# Mutating a nanobody against a tetracycline repressor-like protein

The target was a tetracycline repressor-like C-terminal domain-containing protein from Enterobacteriaceae.

Target sequence: MKSRPWEAALENYLSAVAQCFTDKSTPSGCFIICTSSVLAASSEDIAATIKARHAVQEQTLVRFLEIRQQKGEIPAERNIRCLAKYLCCIIQGMSVSARENASYEELMQIVKTTVMLMPQLKKI

Starting nanobody, numbered sequentially along the chain: EVQLVESGGGVVQPGGSLRLSCVASRIKVFLHDMAWYRQTPGNQRDWLATIDAFGDKNYADSVKGRFTVSRDNAKNTVYLQMNSLRPEDTALYYCRDENLGYWGQGTLVTVSS

Co-folded model of the target and the binder:
Amino acid sequence: MKSRPWEAALENYLSAVAQCFTDKSTPSGCFIICTSSVLAASSEDIAATIKARHAVQEQTLVRFLEIRQQKGEIPAERNIRCLAKYLCCIIQGMSVSARENASYEELMQIVKTTVMLMPQLKKI
Amino acid sequence: EVQLVESGGGVVQPGGSLRLSCVASRIKVFLHDMAWYRQTPGNQRDWLATIDAFGDKNYADSVKGRFTVSRDNAKNTVYLQMNSLRPEDTALYYCRDENLGYWGQGTLVTVSS
Repeated sequence: MKSRPWEAALENYLSAVAQCFTDKSTPSGCFIICTSSVLAASSEDIAATIKARHAVQEQTLVRFLEIRQQKGEIPAERNIRCLAKYLCCIIQGMSVSARENASYEELMQIVKTTVMLMPQLKKI
Repeated sequence: EVQLVESGGGVVQPGGSLRLSCVASRIKVFLHDMAWYRQTPGNQRDWLATIDAFGDKNYADSVKGRFTVSRDNAKNTVYLQMNSLRPEDTALYYCRDENLGYWGQGTLVTVSS
């Protein structure tokens, strides 16, 4: 199935995330991406920072999905916040996999699977 | 901490063109919503253009058709291509990370005959 323009945009975003997780030269701006759980944080200040960065990522996905819903590409009744949370979970799982030595290529299989399933996910 | 460094400002004649650059550190511009603003003395900063994390672009009516925002992931840089410049485009131009609220220091553009 040929991807639609918004699915390509999502794939590019998730690919950049996968690259960030597997590139050791990535600066502290990807700190939240490399951490799978706020509860594992060593201090309250670090936990608050991780929560804030996760919220920024979720809001980015919400806005992306809202724009597509407004354009009619996602049904108006679909809960795009739920879909955004689903995508955030995929991203956090990719972080865990990368910490367990998953390669960029392995993370890209997750990305491609996620994008391939988007036609079904946007209908829920 | 996030650092945004603008460059490419200068003096140009009306009708001319300039390309501004914003090099980011400690974030990946491809993962953030990035924007350009400008400010004249005594006024608030005016929003001009945004390129979001997914590549969608939006422009203020005052610059639509003349300015183009873009980015280069490999150089971690956001650009503002400014064409058909007018004297009223004279301002200090700022890059901003819209997700984190961080500003660059600005680059001056002067359009004068």

All structures and mutational effects described here came from computation, and none was measured experimentally.

## 1. L31I

Leu31, in the binder's CDR1 loop, rested against target residues Tyr13, Ala16 and Val17. Changing it to isoleucine was predicted to be tolerated, without benefit, so the starting design remained the template, the best design so far. Ile31 kept Tyr13 and Ala16 but lost Val17, while binder Asn99 gained a hydrogen bond to target Thr60. The similarly hydrophobic isomer apparently served about as well.

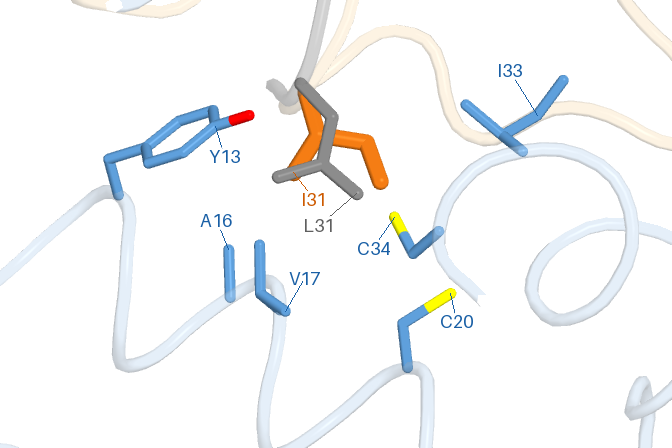
L31I near target Tyr13, Ala16 and Val17, with the old side chain gray, the new one orange and target residues blue. Dashes in these pictures mark polar contacts in a single prediction; some don't hold up in repeat predictions, and the text doesn't count them.

## 2. F54Y

Binder Phe54, in CDR2, sat among target Ala9, Tyr13, Thr60, Leu61 and Phe64. Mutation to tyrosine was predicted to weaken binding greatly, and the variant could not be placed reliably on the target. Tyrosine adds only a hydroxyl, so this largely nonpolar patch may have lacked either room or a hydrogen-bond partner for it.

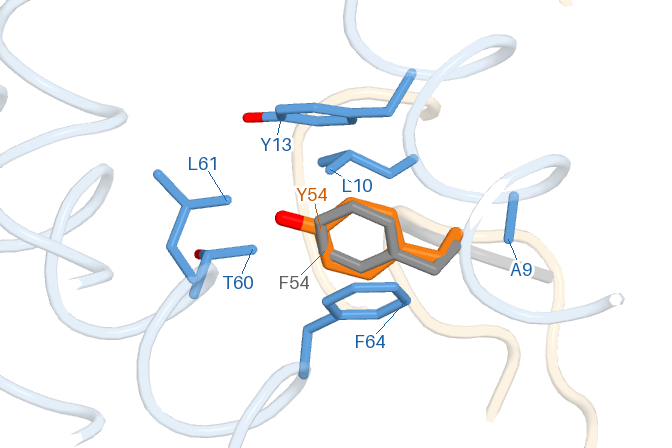
F54Y among target Ala9, Tyr13, Thr60, Leu61 and Phe64.

## 3. L100N

Asparagine replaced the binder's CDR3 residue Leu100, which lay against target Arg53. Predicted affinity was essentially unchanged, and the template was kept. Asn100 made no lasting contact, and binder Phe30 lost its packing on target Ala16. The leucine therefore seemed to contribute little.

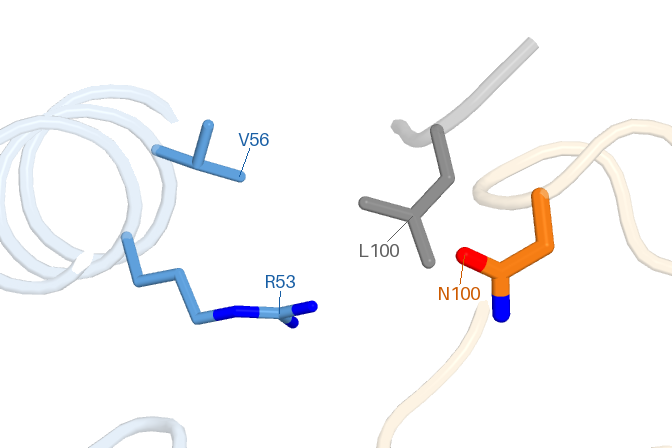
L100N beside target Arg53 and Val56.

## 4. R26M

Binder Arg26, a CDR1 residue touching target Pro27, became methionine. The variant performed on a par with the template in silico and was not adopted. Met26 only grazed target Gly29, Cys30 and Arg53. Binder Lys28 gained packing on Cys30, while binder Leu31 lost target Ala16. A positive charge at position 26 appeared dispensable.

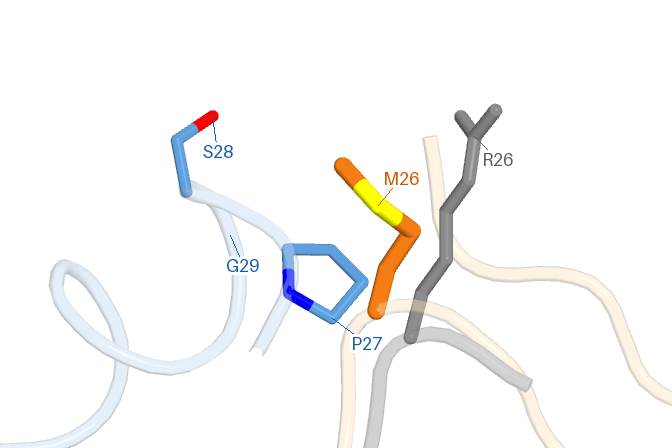
R26M near target Pro27, Ser28 and Gly29.

## 5. L31Q

This mutation put polar glutamine where binder Leu31 met target Tyr13, Ala16 and Val17. It was predicted to be neutral, leaving the template in place. Gln31 made only glancing contacts, but binder Arg26 gained a backbone hydrogen bond to target Arg53, and binder Lys28 and Phe30 settled against target Cys30 and Val17, respectively. These neighbors may have compensated for the leucine's lost packing.

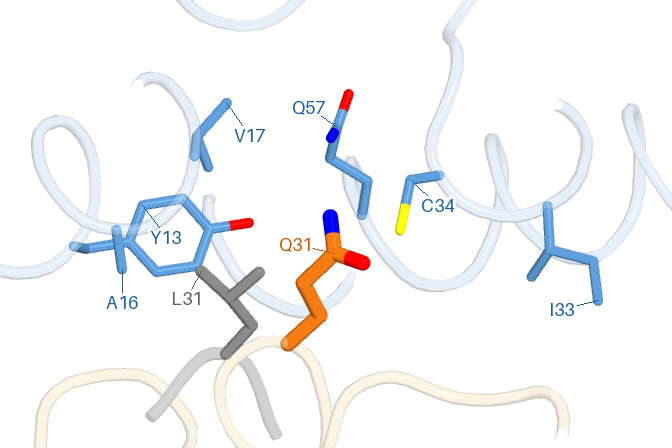
L31Q with target Tyr13, Val17, Cys34 and Gln57.

## 6. A53W

The small Ala53 of the binder's CDR2, in contact with target Tyr13, was exchanged for tryptophan. Predicted affinity decreased. No dependable binding pose emerged, so contacts could not explain the loss, although the large indole ring plausibly crowded the target's helices.

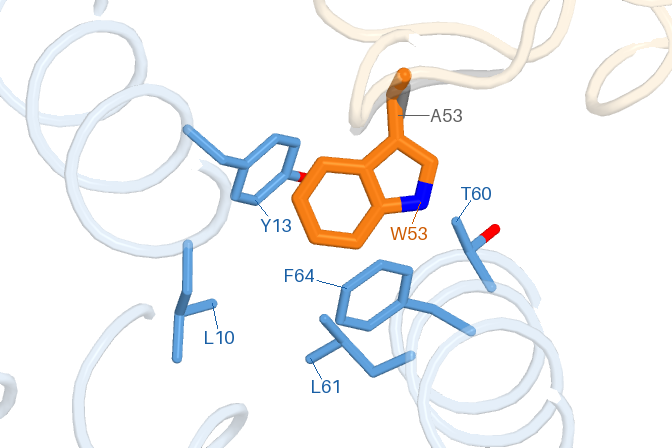
A53W with target Leu10, Tyr13, Thr60 and Phe64.

## 7. R26L

Leucine was substituted for binder Arg26, which leaned on target Pro27. The mutation was predicted to be tolerated but was not carried forward. Leu26 merely brushed target Ser28 and Gly29. Together with R26M, this suggested a peripheral position, where a hydrophobic side chain found little surface to cover.

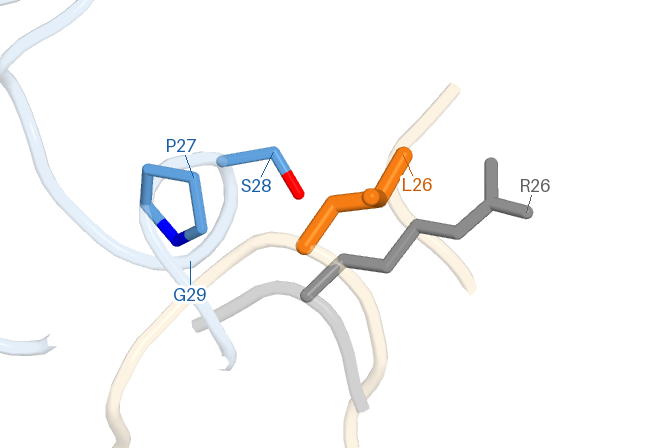
R26L beside target Pro27, Ser28 and Gly29.

## 8. K28V

Binder Lys28, in CDR1, scarcely reached target Thr26 and was replaced with valine. This was predicted to strengthen binding, and the variant became the template. Val28 nestled against target Cys30. A short, nonpolar side chain probably suited the cysteine's hydrophobic surface better than a flexible, charged lysine did.

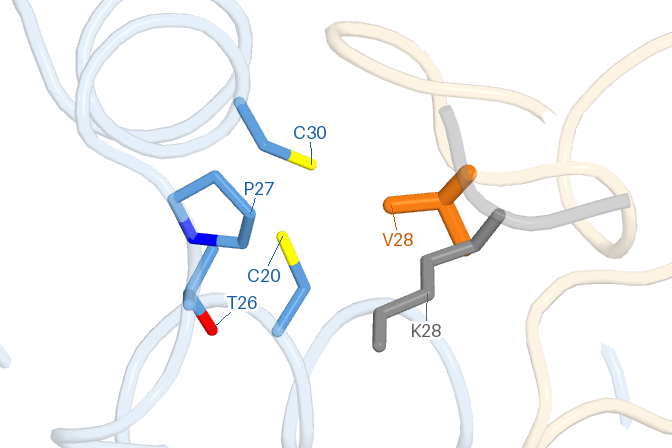
K28V near target Cys20, Thr26, Pro27 and Cys30.

## 9. F30L and F54W

Binder Phe30, which touched target Asn12 and Ala16 from CDR1, became leucine. Binder Phe54, surrounded by target Ala9, Leu10, Tyr13, Thr60, Leu61 and Phe64, became tryptophan. The variant underperformed the template by a wide margin in silico and had no trustworthy pose. Crowding at position 54 would agree with the F54Y result, but the effect of F30L could not be separated out.

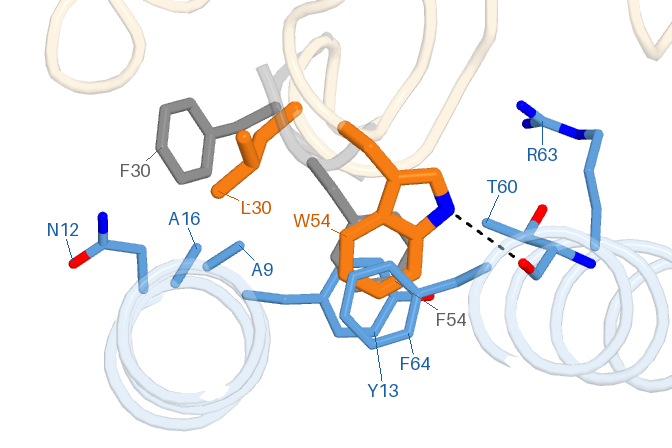
F30L and F54W with target Asn12, Tyr13, Ala16 and Phe64.

## 10. A53Y

Tyrosine took the place of binder Ala53, next to target Tyr13. Predicted affinity fell sharply, and the binding geometry was too uncertain to assign contacts. As with tryptophan, the likely problem was an aromatic ring too bulky for the space that alanine occupied.

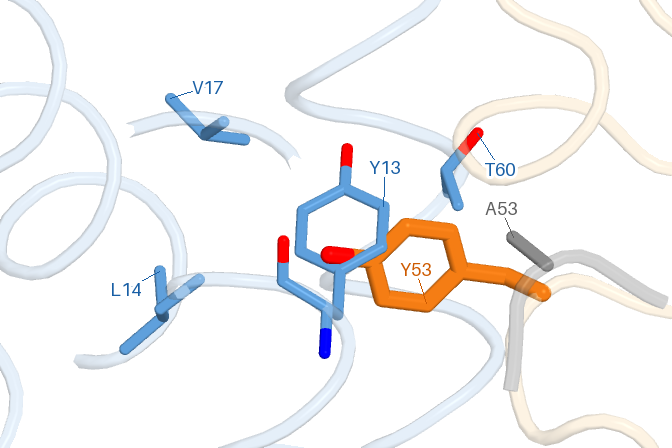
A53Y, laid onto the earlier design's pose, with target Tyr13, Leu14, Val17 and Thr60.

## 11. V28R and F54L

Binder Val28, against target Cys30, was changed to arginine, and binder Phe54, in the helical patch around target Tyr13 and Phe64, to leucine. The pair was predicted to be advantageous, and both mutations entered the template.

The pose shifted. Leu54 fitted against target Leu10, Tyr13 and Phe64, whereas Arg28 had no stable partner. Binder Asp52 gained a salt bridge to target Arg63, and binder Leu31 reached target Cys20, while CDR3 residues Asn99 and Leu100 loosened from target Val56 and Arg53. The smaller, still hydrophobic leucine may have let the nanobody reseat itself, although neither mutation was tested alone.

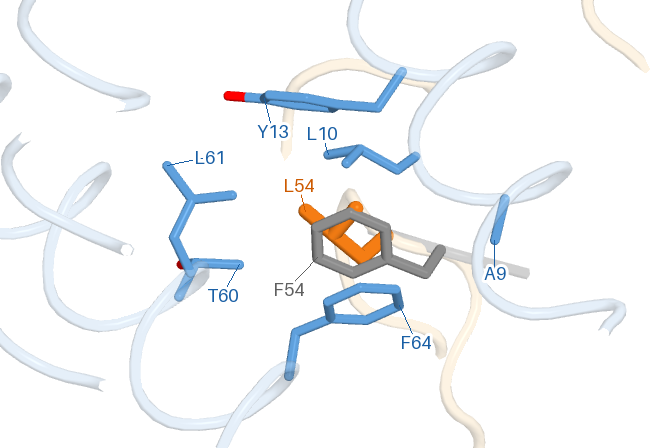
F54L among target Leu10, Tyr13, Leu61 and Phe64.

## 12. D52G and L100I

Glycine replaced binder Asp52, the CDR2 partner of target Arg63, and isoleucine replaced binder Leu100, now only skimming target Arg53. Together they were predicted to weaken binding. Neither new residue held a consistent contact, though binder Asn99 regained target Val56. The lost salt bridge was the likelier cause, since position 100 had tolerated change earlier, but this variant did not isolate it.

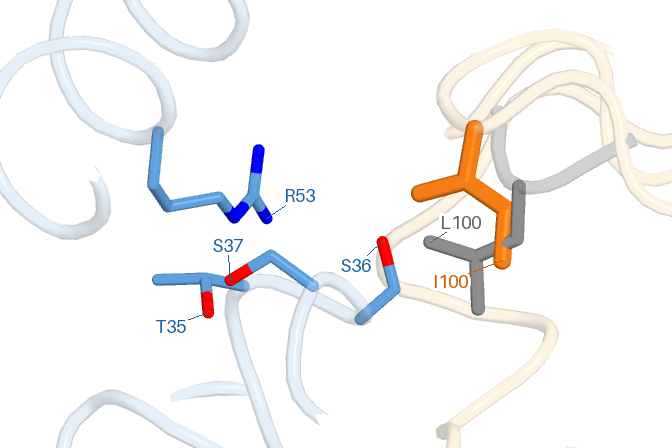
L100I near target Thr35, Ser36, Ser37 and Arg53.

## 13. D56I and L100F

Binder Asp56, in CDR2, formed a salt bridge with target Arg68 and was mutated to isoleucine. Binder Leu100, in faint contact with target Arg53, became phenylalanine. This variant underperformed in silico. Ile56 lay against target Phe64 and Ile67, and Phe100 against Arg53, but the added packing apparently did not make up for the missing charge pair.

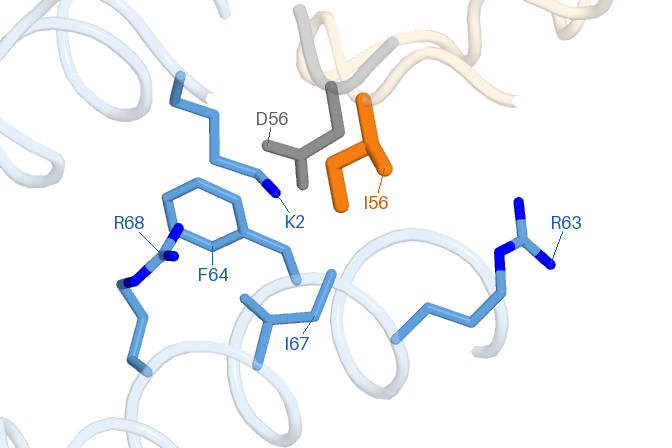
D56I with target Lys2, Phe64, Ile67 and Arg68.

## 14. D56I

Here binder Asp56, paired with target Arg68, was changed to isoleucine on its own. The single mutation was predicted to be damaging. Ile56 again met target Phe64 and Ile67 in place of the salt bridge. D56I was thus sufficient for a loss, suggesting that complementing the arginine mattered more than covering nearby hydrophobic surface.

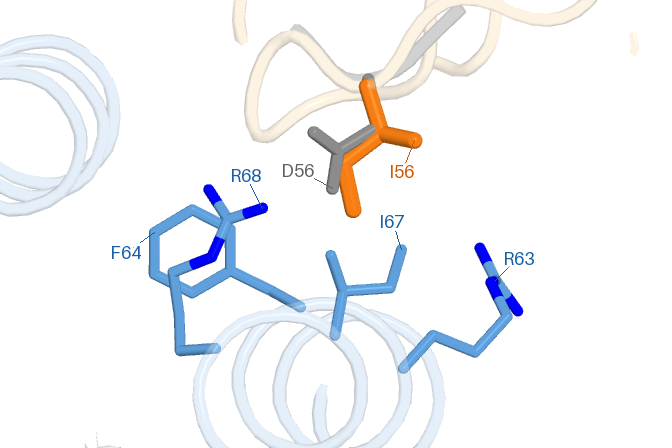
D56I beside target Arg63, Phe64, Ile67 and Arg68.

## 15. A53P

Proline was introduced at binder Ala53, which contacted target Tyr13. Predicted affinity increased, making this variant the template. Pro53 touched target Thr60 as well as Tyr13. In CDR1, binder Phe30 took over target Tyr13, Ala16 and Val17 from binder Leu31. Proline's compact ring probably filled space that could not hold an aromatic one, and its restricted backbone may have steadied CDR2.

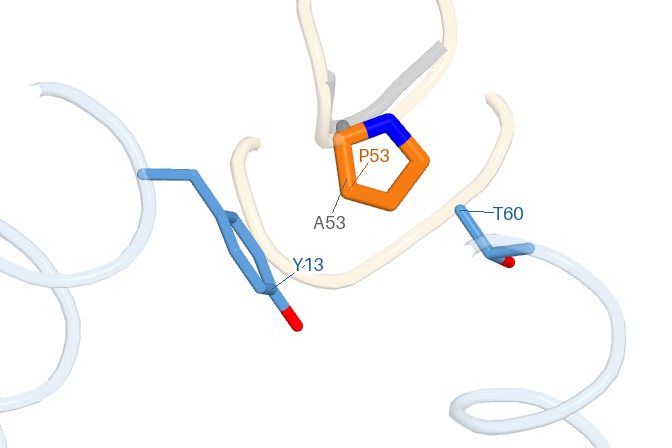
A53P with target Tyr13 and Thr60.

## 16. F30Y and P53R

Binder Phe30, now spread over target Tyr13, Ala16, Val17 and Cys20, became tyrosine, while binder Pro53, against target Tyr13 and Thr60, became arginine. The combination was predicted to weaken binding.

Tyr30 only grazed Tyr13 and Ala16, to which binder Leu31 returned, and binder Arg26 picked up target Pro27. Binder Arg53 kept proline's partners and added target Gln57, but the salt bridges from binder Asp33 and Asp52 to target Arg63 disappeared. Either a hydroxyl on the nonpolar patch or a positive charge near the aspartates could have been responsible.

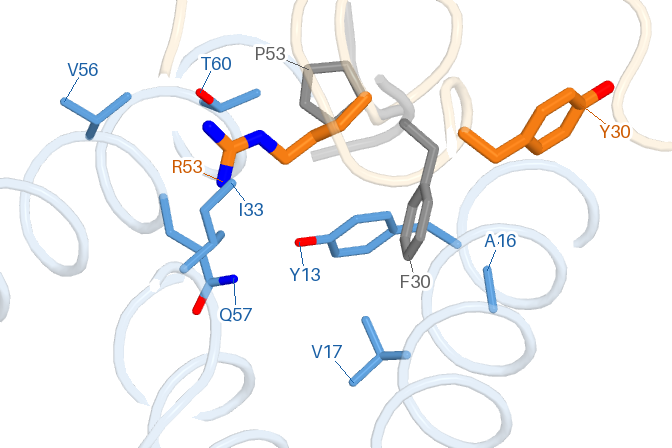
F30Y and P53R with target Tyr13, Ala16, Gln57 and Thr60.

## 17. N99T

Binder Asn99, in CDR3, lightly touched target Val56 and was exchanged for threonine. Predicted affinity stayed level, so the template was retained. Thr99 sat more closely against Val56, perhaps through its methyl group, but this extra contact brought no evident advantage.

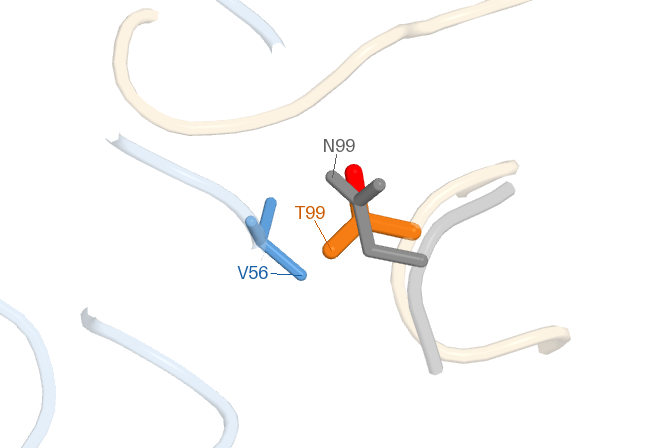
N99T beside target Val56.

## 18. D33Y

Tyrosine replaced binder Asp33, a CDR1 residue salt-bridged to target Arg63. The mutation was predicted to be damaging and was dropped. Tyr33 hydrogen-bonded to target Thr60 and Arg63 and rested on Thr60. Binder Phe30 lost target Tyr13, Val17 and Cys20, while binder Leu31 regained target Tyr13, Ala16 and Val17. Neutral hydrogen bonds probably substituted poorly for the charge pair, and the CDR1 rearrangement may have added to the cost.

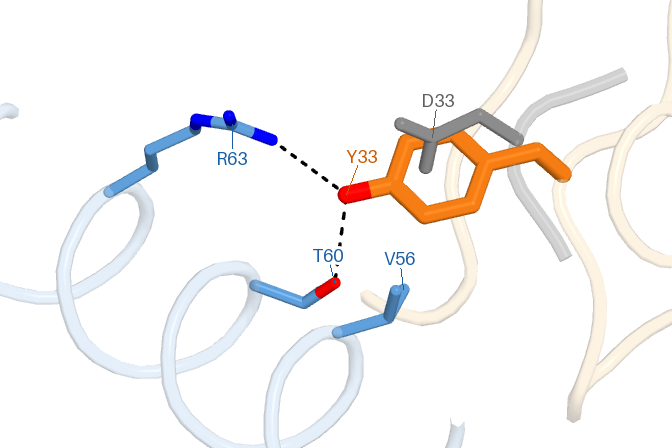
D33Y near target Val56, Thr60 and Arg63.

## The final design and what the target favored

The best design was variant 15, which differed from the start by K28R, A53P and F54L. It far outperformed the starting nanobody in silico, and its interface was predicted with moderate confidence.

Final sequence: EVQLVESGGGVVQPGGSLRLSCVASRIRVFLHDMAWYRQTPGNQRDWLATIDPLGDKNYADSVKGRFTVSRDNAKNTVYLQMNSLRPEDTALYYCRDENLGYWGQGTLVTVSS

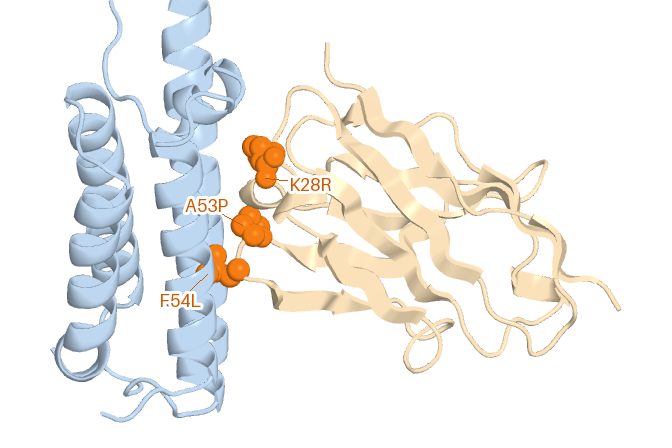
The final complex, with the target pale blue, the binder pale orange and side chains that differ from the start as orange spheres.

The predictions favored a hydrophobic core supplied by CDR1 and CDR2. Binder Phe30 covered target Tyr13, Ala16, Val17 and Cys20. Positions 53 and 54 did best with compact nonpolar side chains: proline against target Tyr13 and Thr60, and leucine against target Leu10, Tyr13 and Phe64. Beside this core they favored acidic residues, with binder Asp33 and Asp52 facing target Arg63, and binder Asp56 facing target Arg68.

Other positions seemed less demanding. Binder Arg28 ended against target Cys30, although only valine showed a predicted benefit there on its own. Binder Leu31 finished against target Ile33, and single mutations at binder positions 26, 31, 99 and 100 made little difference when tried.

The predictions argued against aromatic rings at binder position 53, anything larger than phenylalanine at 54, and giving up the aspartates' salt bridges, even in exchange for new packing or hydrogen bonds.